Client: The target is the bacterial ATP-dependent Clp protease adapter protein ClpS: MSPDPHEDLGDVLTEPTQKTERPRMFKVLLHNDDYTTMEFVVGVLQRVFNKSVPEATRIMLNVHNRGVGVAGVYTAEVAETKIETVHSMAQADGFPLKCSMEPE

The starting antibody Fv, numbered sequentially along each chain, is: VH: QITLKESGPTLVKPTQTLTLTCSFSGFSLSDDDTVVGWIRQPPGKALEWLALILSGGYKFHTTSLKTRLTISKDTSKNQVVLTMTNMDPVDTATYYCARERSTPGRKRAGIDIWGQGTTVTVSS VL: ELVLTQPPSVSAAPGQKVTISCSGSSSKFVDMEVSWYQQLPGTAPKLLIYDNSKRLSGIPDRFSGSKSGTSATLGITGLQTGDEADYYCGTIDKFSSHYVFGGGTELTVL

Backbone model:
Amino acid sequence: MSPDPHEDLGDVLTEPTQKTERPRMFKVLLHNDDYTTMEFVVGVLQRVFNKSVPEATRIMLNVHNRGVGVAGVYTAEVAETKIETVHSMAQADGFPLKCSMEPE
Amino acid sequence: QITLKESGPTLVKPTQTLTLTCSFSGFSLSDDDTVVGWIRQPPGKALEWLALILSGGYKFHTTSLKTRLTISKDTSKNQVVLTMTNMDPVDTATYYCARERSTPGRKRAGIDIWGQGTTVTVSS
Amino acid sequence: ELVLTQPPSVSAAPGQKVTISCSGSSSKFVDMEVSWYQQLPGTAPKLLIYDNSKRLSGIPDRFSGSKSGTSATLGITGLQTGDEADYYCGTIDKFSSHYVFGGGTELTVL
Repeated sequence: MSPDPHEDLGDVLTEPTQKTERPRMFKVLLHNDDYTTMEFVVGVLQRVFNKSVPEATRIMLNVHNRGVGVAGVYTAEVAETKIETVHSMAQADGFPLKCSMEPE
Repeated sequence: QITLKESGPTLVKPTQTLTLTCSFSGFSLSDDDTVVGWIRQPPGKALEWLALILSGGYKFHTTSLKTRLTISKDTSKNQVVLTMTNMDPVDTATYYCARERSTPGRKRAGIDIWGQGTTVTVSS
Repeated sequence: ELVLTQPPSVSAAPGQKVTISCSGSSSKFVDMEVSWYQQLPGTAPKLLIYDNSKRLSGIPDRFSGSKSGTSATLGITGLQTGDEADYYCGTIDKFSSHYVFGGGTELTVL
């Protein structure tokens, strides 16, 4: 992602060899809706995001009161997997809960 | 054009089970965030919300009647069914089927389409 | 459980303005959005206002809604005899996801 130095690059770019740099991190967000129960959100935070009951409750209250809550911070691949798991759990229980990611 | 229509018995004896069917057109329960519910109104009294079912199948029931109410859906028939056990004369009311406005990521925007209602009398 | 309280009745003359209040119990109501319904005699309820102040398509602008703290208000200006109806406020209890109606207000136009 960050090739340096750039002075010798031509019109045909050679992809840089990946480095040992830290991977880009993403916030995973839970979004409020008026149908998904608070209990289900807490359950998701515990089971998918490994939150304790008190922390899951705090995050759930942020979702409820602020419209969105940060469930955790992960690499892109892990964040995507967690989002898919949340949506799968919500769909199985009939809830419209939405989960997304954004760069930290 | 969206319509909902309630059907079922208009006279029920005490202790019997009431089954009401809501048949609707102009939308599908497979549509994202579609919500159909039931409201009743005893003669001369206030509206009382009873239950709803989400397009995904989750159900909510008013607390006072939870043990007596069942709500279910048949997506292929565009129907939602309410069952209420152990009917009593105080359950005499007009029963409405209704759709609630909802979209992904939006707040609930009220109950926007109502059926005409069906009056159910519970009497010996 | 959340309770919504409305005055049992209000009245005003044709052409005048009336307001109908809806009061929710406790701080829970502050964060909830209110809808308003009109029920003409012998008919099903009809949604007028949602999200505190947004009119449903086709509703005249003489119907208005507002909400402040634990109280919501439906305003009707230019009253007409056809406005005689019962009016209900409603909201979702965001903790239970249950819908709650107020007790209703009978509007008389005299």

Consultant: Every structure and change in binding discussed here is a prediction, not a measurement.

Client: Heavy-chain Arg101 in CDR-H3 only grazes the target's Tyr35. Does R101K improve binding, or is it a liability?

Consultant: Neither; it's predicted to be neutral. Lysine keeps the positive charge and has no lasting contact with ClpS, so there is probably little to lose. The starting sequence remains the working design.

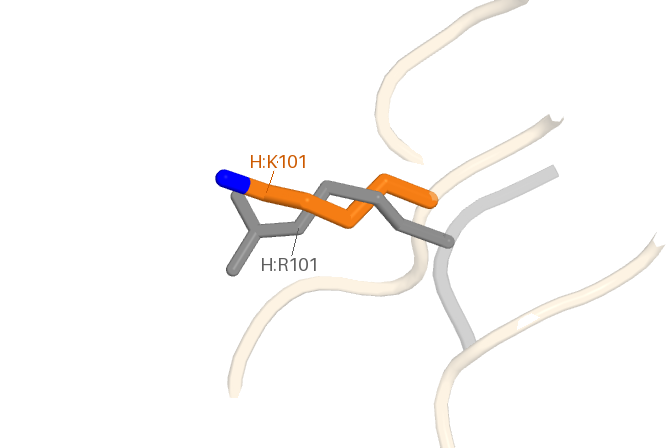
Heavy-chain R101K, old side chain gray and new orange, with no target residue (blue in other close-ups) near enough to draw. The close-ups each come from a single predicted structure, whose polar contacts are dashed; the text goes by what most predictions agree on, which may be fewer bonds.

Client: Heavy-chain Leu54 in CDR-H2 rests against the target's Tyr35. Does L54V strengthen or weaken the complex?

Consultant: It weakens the modelled complex, and no reliable binding pose emerges. Valine is also hydrophobic, but may be too short to reach the ring.

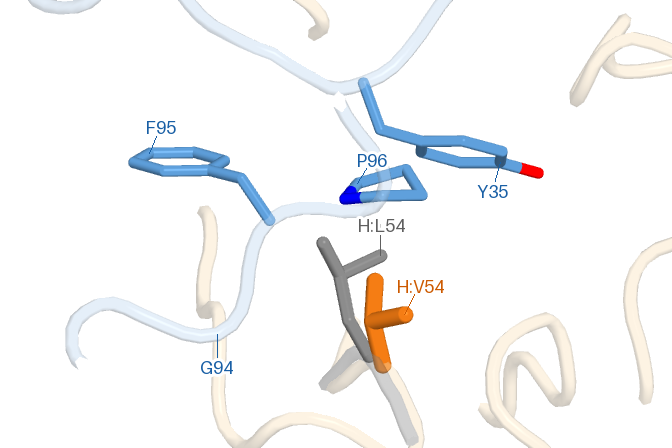
Heavy-chain L54V laid onto the working design's pose, near target Tyr35, Gly94, Phe95 and Pro96.

Client: Heavy-chain Val35 in CDR-H1 also meets the target's Tyr35. How does the V35W variant bind compared with the working design?

Consultant: It's expected to bind more weakly. Its placement is uncertain, but tryptophan's large rings may crowd a space that valine fits.

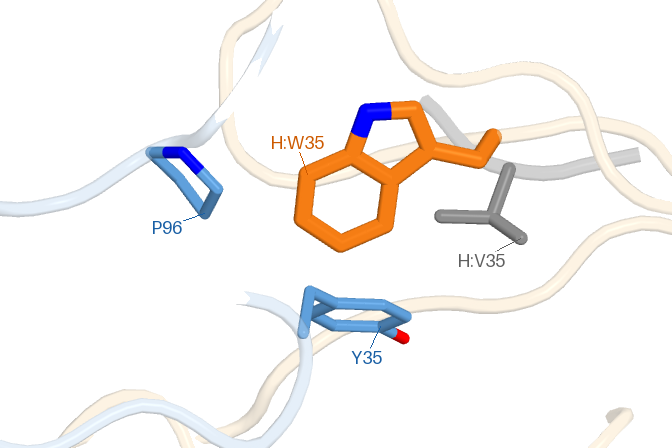
Heavy-chain V35W beside target Tyr35 and Pro96.

Client: Light-chain Ile92 in CDR-L3 just brushes the target's Asp34. Is I92K an improvement or a liability?

Consultant: A predicted liability. Lysine near aspartate suggests a salt bridge, but there is no dependable pose to support one. Partly burying a charge may cost more than it returns.

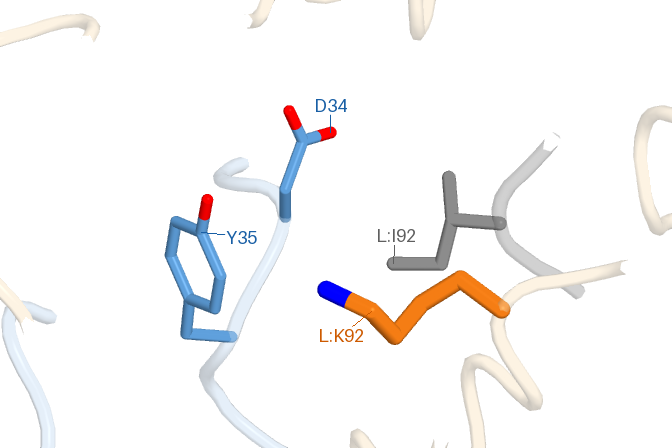
Light-chain I92K beside target Asp34 and Tyr35.

Client: Heavy-chain Glu100 in CDR-H3 makes glancing contact with the target's Tyr35. Does E100D strengthen or weaken the complex?

Consultant: It weakens it in the prediction, leaving the pose unresolved. The charge is unchanged, so the shorter side chain may support the loop differently, though the contacts don't explain the loss.

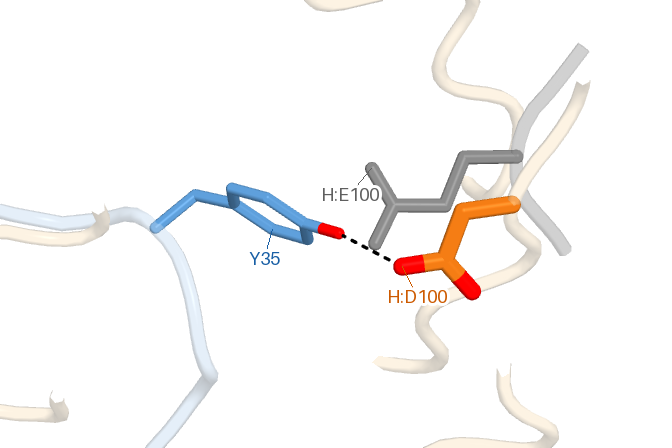
Heavy-chain E100D beside target Tyr35.

Client: Heavy-chain Tyr58 in CDR-H2 lies against the target's Gly94 and Phe95. How does Y58L compare with the working design?

Consultant: Its computed binding is weaker, with no trustworthy placement. Branched, nonpolar leucine may be a poor match for this target loop, where glycine offers only backbone.

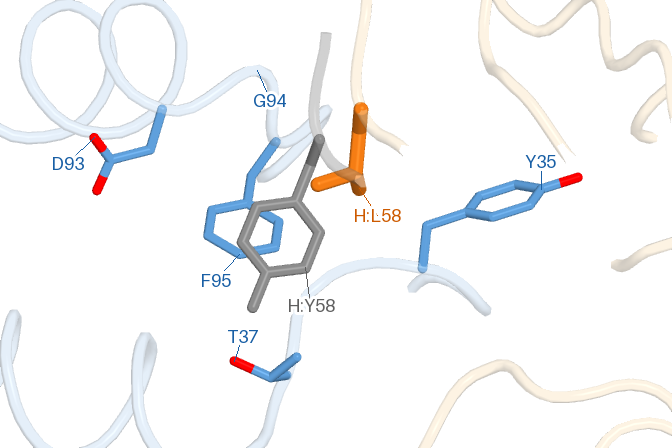
Heavy-chain Y58L near target Tyr35, Thr37, Asp93, Gly94 and Phe95.

Client: Light-chain Ser97 in CDR-L3 skims the target's Asp34 and Tyr35. Does S97F help binding or hurt it?

Consultant: Neither; predicted binding is about the same. The antibody sits differently, however, with the phenylalanine against the target's Arg47, Val48 and Thr85 and a backbone hydrogen bond to Arg47. These contacts seem to substitute for the original arrangement without bettering it, so serine stays.

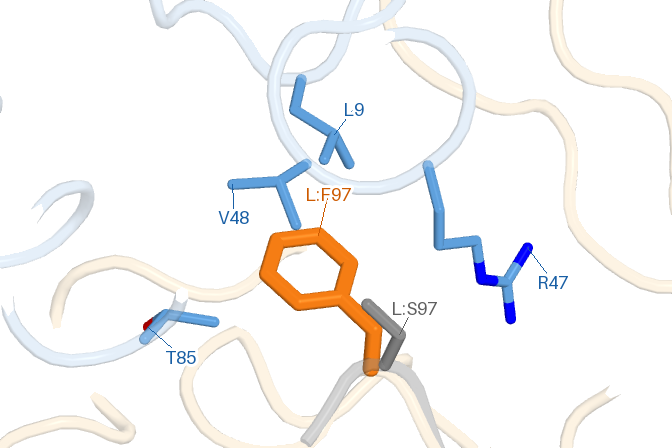
Light-chain S97F with the old binder laid onto the new pose, near target Leu9, Arg47, Val48 and Thr85.

Client: Heavy-chain Phe60 in CDR-H2 leans on the target's Thr37. Does F60T strengthen or weaken the complex?

Consultant: It does neither in the model. Threonine makes no consistent contact, while heavy-chain Arg108 gains a hydrogen bond to the backbone of target Asp34, which may offset the loss. The working design keeps phenylalanine.

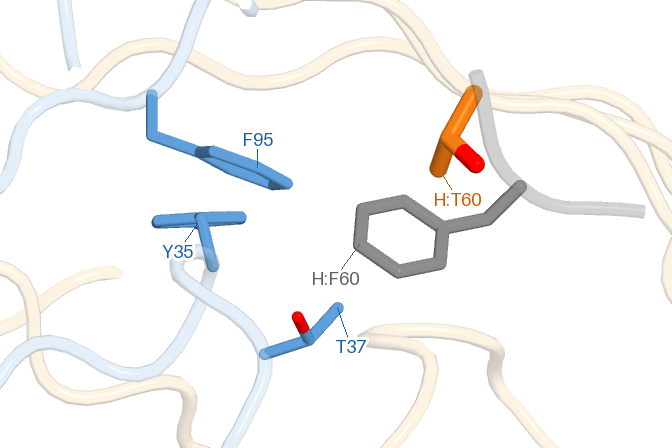
Heavy-chain F60T near target Tyr35, Thr37 and Phe95.

Client: Light-chain Phe95 in CDR-L3 sits against the target's Met38. Describe how F95M binds relative to the working design.

Consultant: It's predicted to bind about as well, and isn't adopted. The new methionine has no stable hold on ClpS, suggesting that the ring's contact contributes little in this pose.

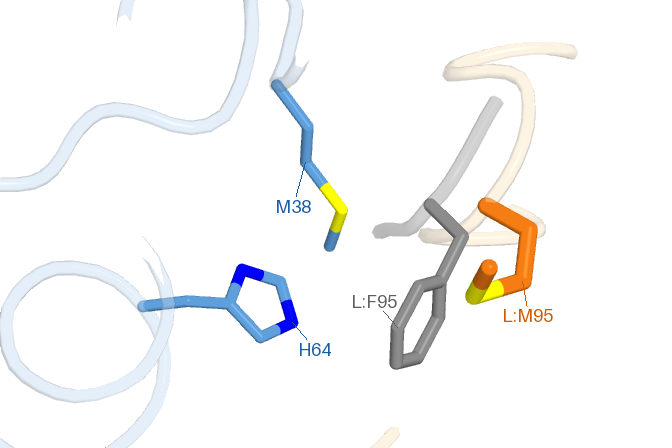
Light-chain F95M near target Met38 and His64.

Client: Back to heavy-chain Phe60, resting on the target's Thr37. Does F60R improve binding, or is it a liability?

Consultant: It's a liability in the prediction, and the pose becomes uncertain. Since threonine is tolerated here, the trouble is more likely arginine's charge or length than the missing ring.

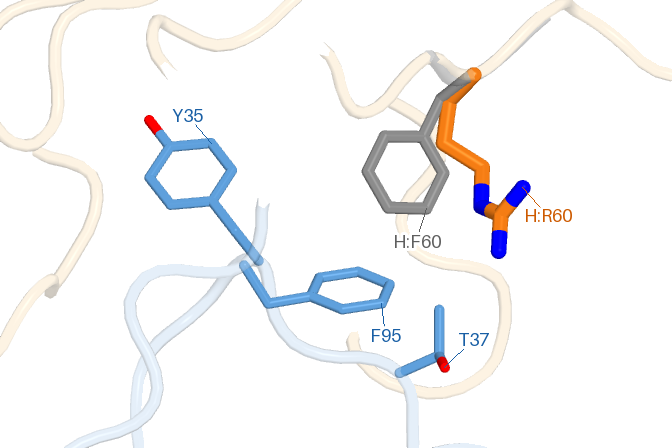
Heavy-chain F60R laid onto the working design's pose, near target Tyr35, Thr37 and Phe95.

Client: Light-chain Asp31 in CDR-L1 has no persistent contact with ClpS. Does D31L strengthen or weaken the complex?

Consultant: It greatly strengthens the modelled complex, and this variant becomes the working design. Leucine nestles against the target's Met38 and makes a backbone hydrogen bond to its His64, both helical residues. A nonpolar side chain probably suits methionine much better than a carboxylate, which prefers water.

The pose also shifts. Heavy-chain Leu52 now meets target Tyr35, heavy-chain Leu54 and Tyr58 reach target Pro96, and heavy-chain Phe60 leaves target Thr37. Some of the gain may come from this wider reseating.

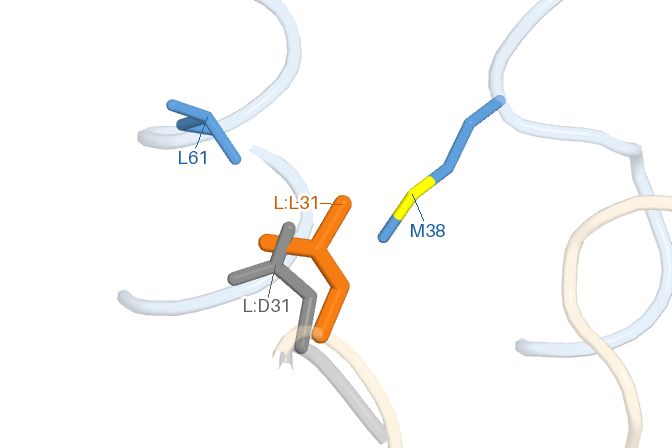
Light-chain D31L with the old binder laid onto the new pose, near target Met38 and Leu61.

Client: Heavy-chain Tyr58 now spans the target's Gly94, Phe95 and Pro96. How does Y58Q compare with the new working design?

Consultant: It's predicted to bind more tightly, so the swap is carried forward. Glutamine touches the same three residues, so the contacts alone don't explain the gain. Its flexible, polar side chain may follow the loop's backbone better than tyrosine or leucine, although the leucine variant predates the pose shift.

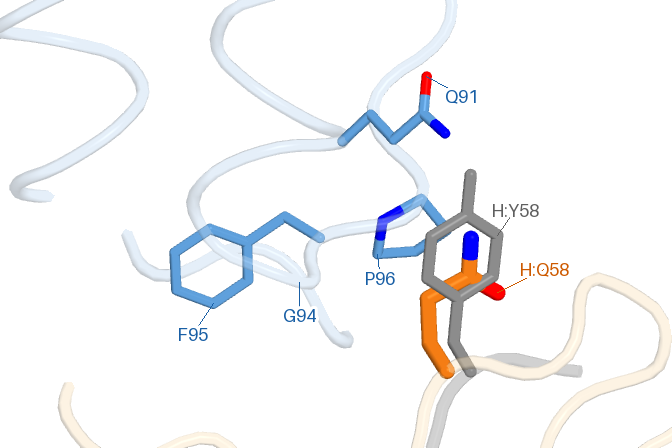
Heavy-chain Y58Q near target Gln91, Gly94, Phe95 and Pro96.

Client: Heavy-chain Phe60 now contacts the target's Tyr35 and Phe95. Is F60I an improvement or a liability?

Consultant: A large predicted liability. Isoleucine keeps target Tyr35 but loses target Phe95, and light-chain Phe95 comes away from target Glu39. Heavy-chain Arg106 gains a backbone hydrogen bond to target Asn32, apparently too little to compensate. In this pose, a flat ring probably bridges the two target aromatics as a shorter, branched side chain cannot.

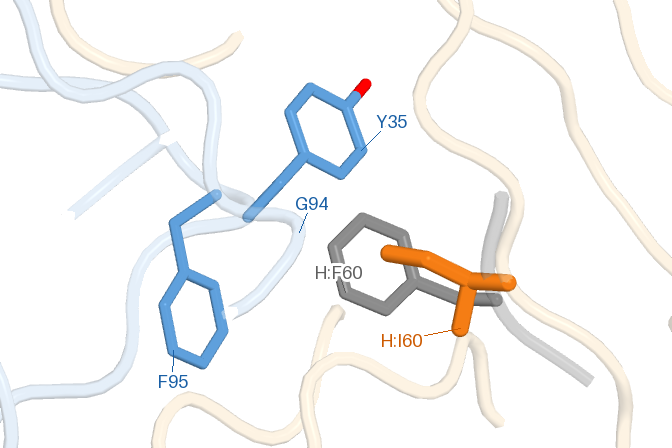
Heavy-chain F60I near target Tyr35, Gly94 and Phe95.

Client: With heavy-chain Phe60 against those same two rings, does F60R strengthen or weaken the current complex?

Consultant: It's computed to weaken this one too. Arginine hydrogen-bonds to the backbone of target Tyr35 and Gly94, heavy-chain Arg106 gains a backbone bond to target Asn32, and light-chain Ile92 meets target Asp34. But that aspartate loses its backbone bond with heavy-chain Arg108 and has the like charge of heavy-chain Glu100 nearby. The new contacts probably can't repay those costs and the lost aromatic packing, so phenylalanine stays.

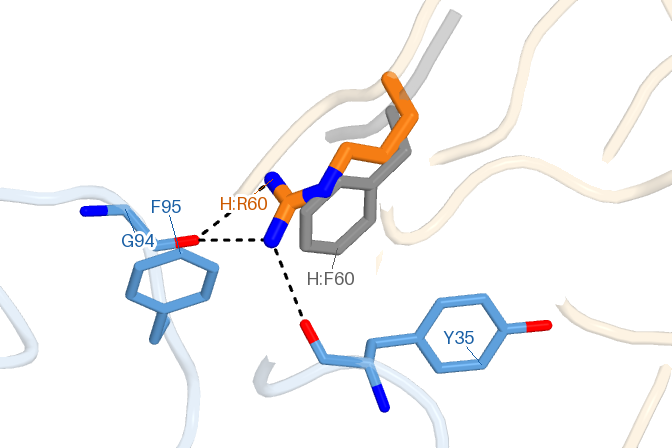
Heavy-chain F60R near target Tyr35, Gly94 and Phe95.

Client: Heavy-chain Glu100 still only grazes the target's Tyr35. How does E100F bind compared with the working design?

Consultant: It's expected to bind more tightly, and the swap is kept. Phenylalanine also only grazes that tyrosine, so the benefit looks indirect. Heavy-chain Arg108 gives up packing against target Asp34 to lie against target His64 and hydrogen-bond to its backbone, while light-chain Lys94 loses a hydrogen bond to that histidine. Removing a negative charge near the target's Asp34, which E100D doesn't do, may help, or the ring may reshape CDR-H3.

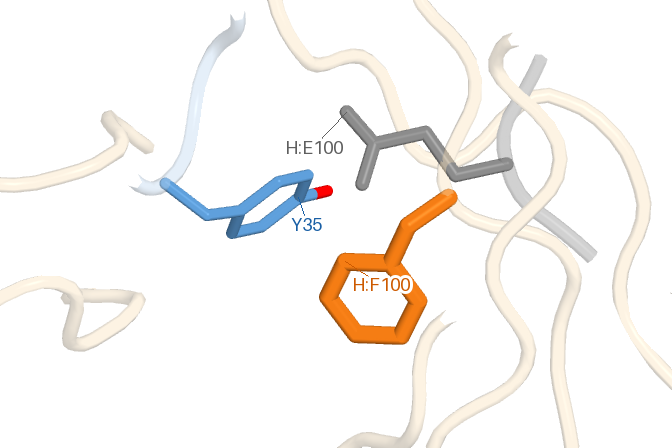
Heavy-chain E100F beside target Tyr35.

Client: Which design comes out best overall?

Consultant: The one combining light-chain D31L with heavy-chain Y58Q and E100F. It has a confidently modelled interface and is predicted to bind far better than the start. Its sequence is: VH: QITLKESGPTLVKPTQTLTLTCSFSGFSLSDDDTVVGWIRQPPGKALEWLALILSGGQKFHTTSLKTRLTISKDTSKNQVVLTMTNMDPVDTATYYCARFRSTPGRKRAGIDIWGQGTTVTVSS VL: ELVLTQPPSVSAAPGQKVTISCSGSSSKFVLMEVSWYQQLPGTAPKLLIYDNSKRLSGIPDRFSGSKSGTSATLGITGLQTGDEADYYCGTIDKFSSHYVFGGGTELTVL

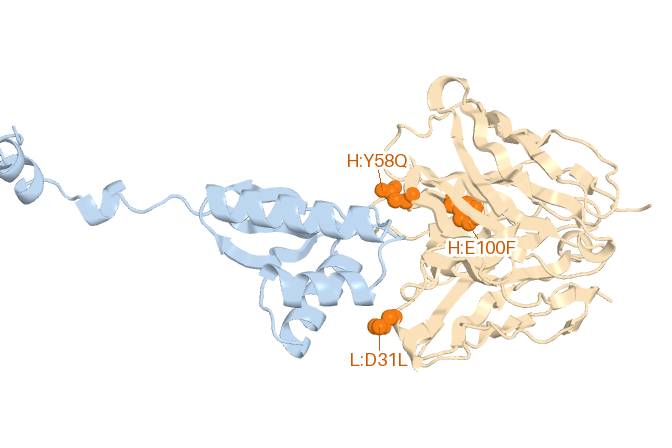
The whole final complex, target pale blue and binder pale orange, with side chains that differ from the start as orange spheres.

Client: So what does ClpS want from a binder?

Consultant: The predictions favor a largely hydrophobic surround for the target's Tyr35, supplied by heavy-chain Val35, Leu52, Leu54 and Phe60 and light-chain Ile92, with light-chain Ser97 hydrogen-bonding to its backbone. In the final pose, they favor an aromatic ring at heavy-chain position 60 that also reaches target Phe95, and glutamine at heavy-chain 58 along the target's Gly94 to Pro96 loop.

On the helical side, they favor nonpolar cover for target Met38, notably leucine at light-chain 31, with light-chain Lys94 and Phe95 packed alongside. Target His64 takes hydrogen bonds from light-chain Leu31 and Glu33 and heavy-chain Arg108, while target Asp34 has a backbone bond with heavy-chain Ala109. At heavy-chain 100, phenylalanine is preferred to an acid.

They disfavor shortening heavy-chain Leu54, a bulky ring at heavy-chain 35, leucine at heavy-chain 58 in the starting pose, isoleucine at heavy-chain 60 in the shifted one, and a positive charge at heavy-chain 60 or light-chain 92.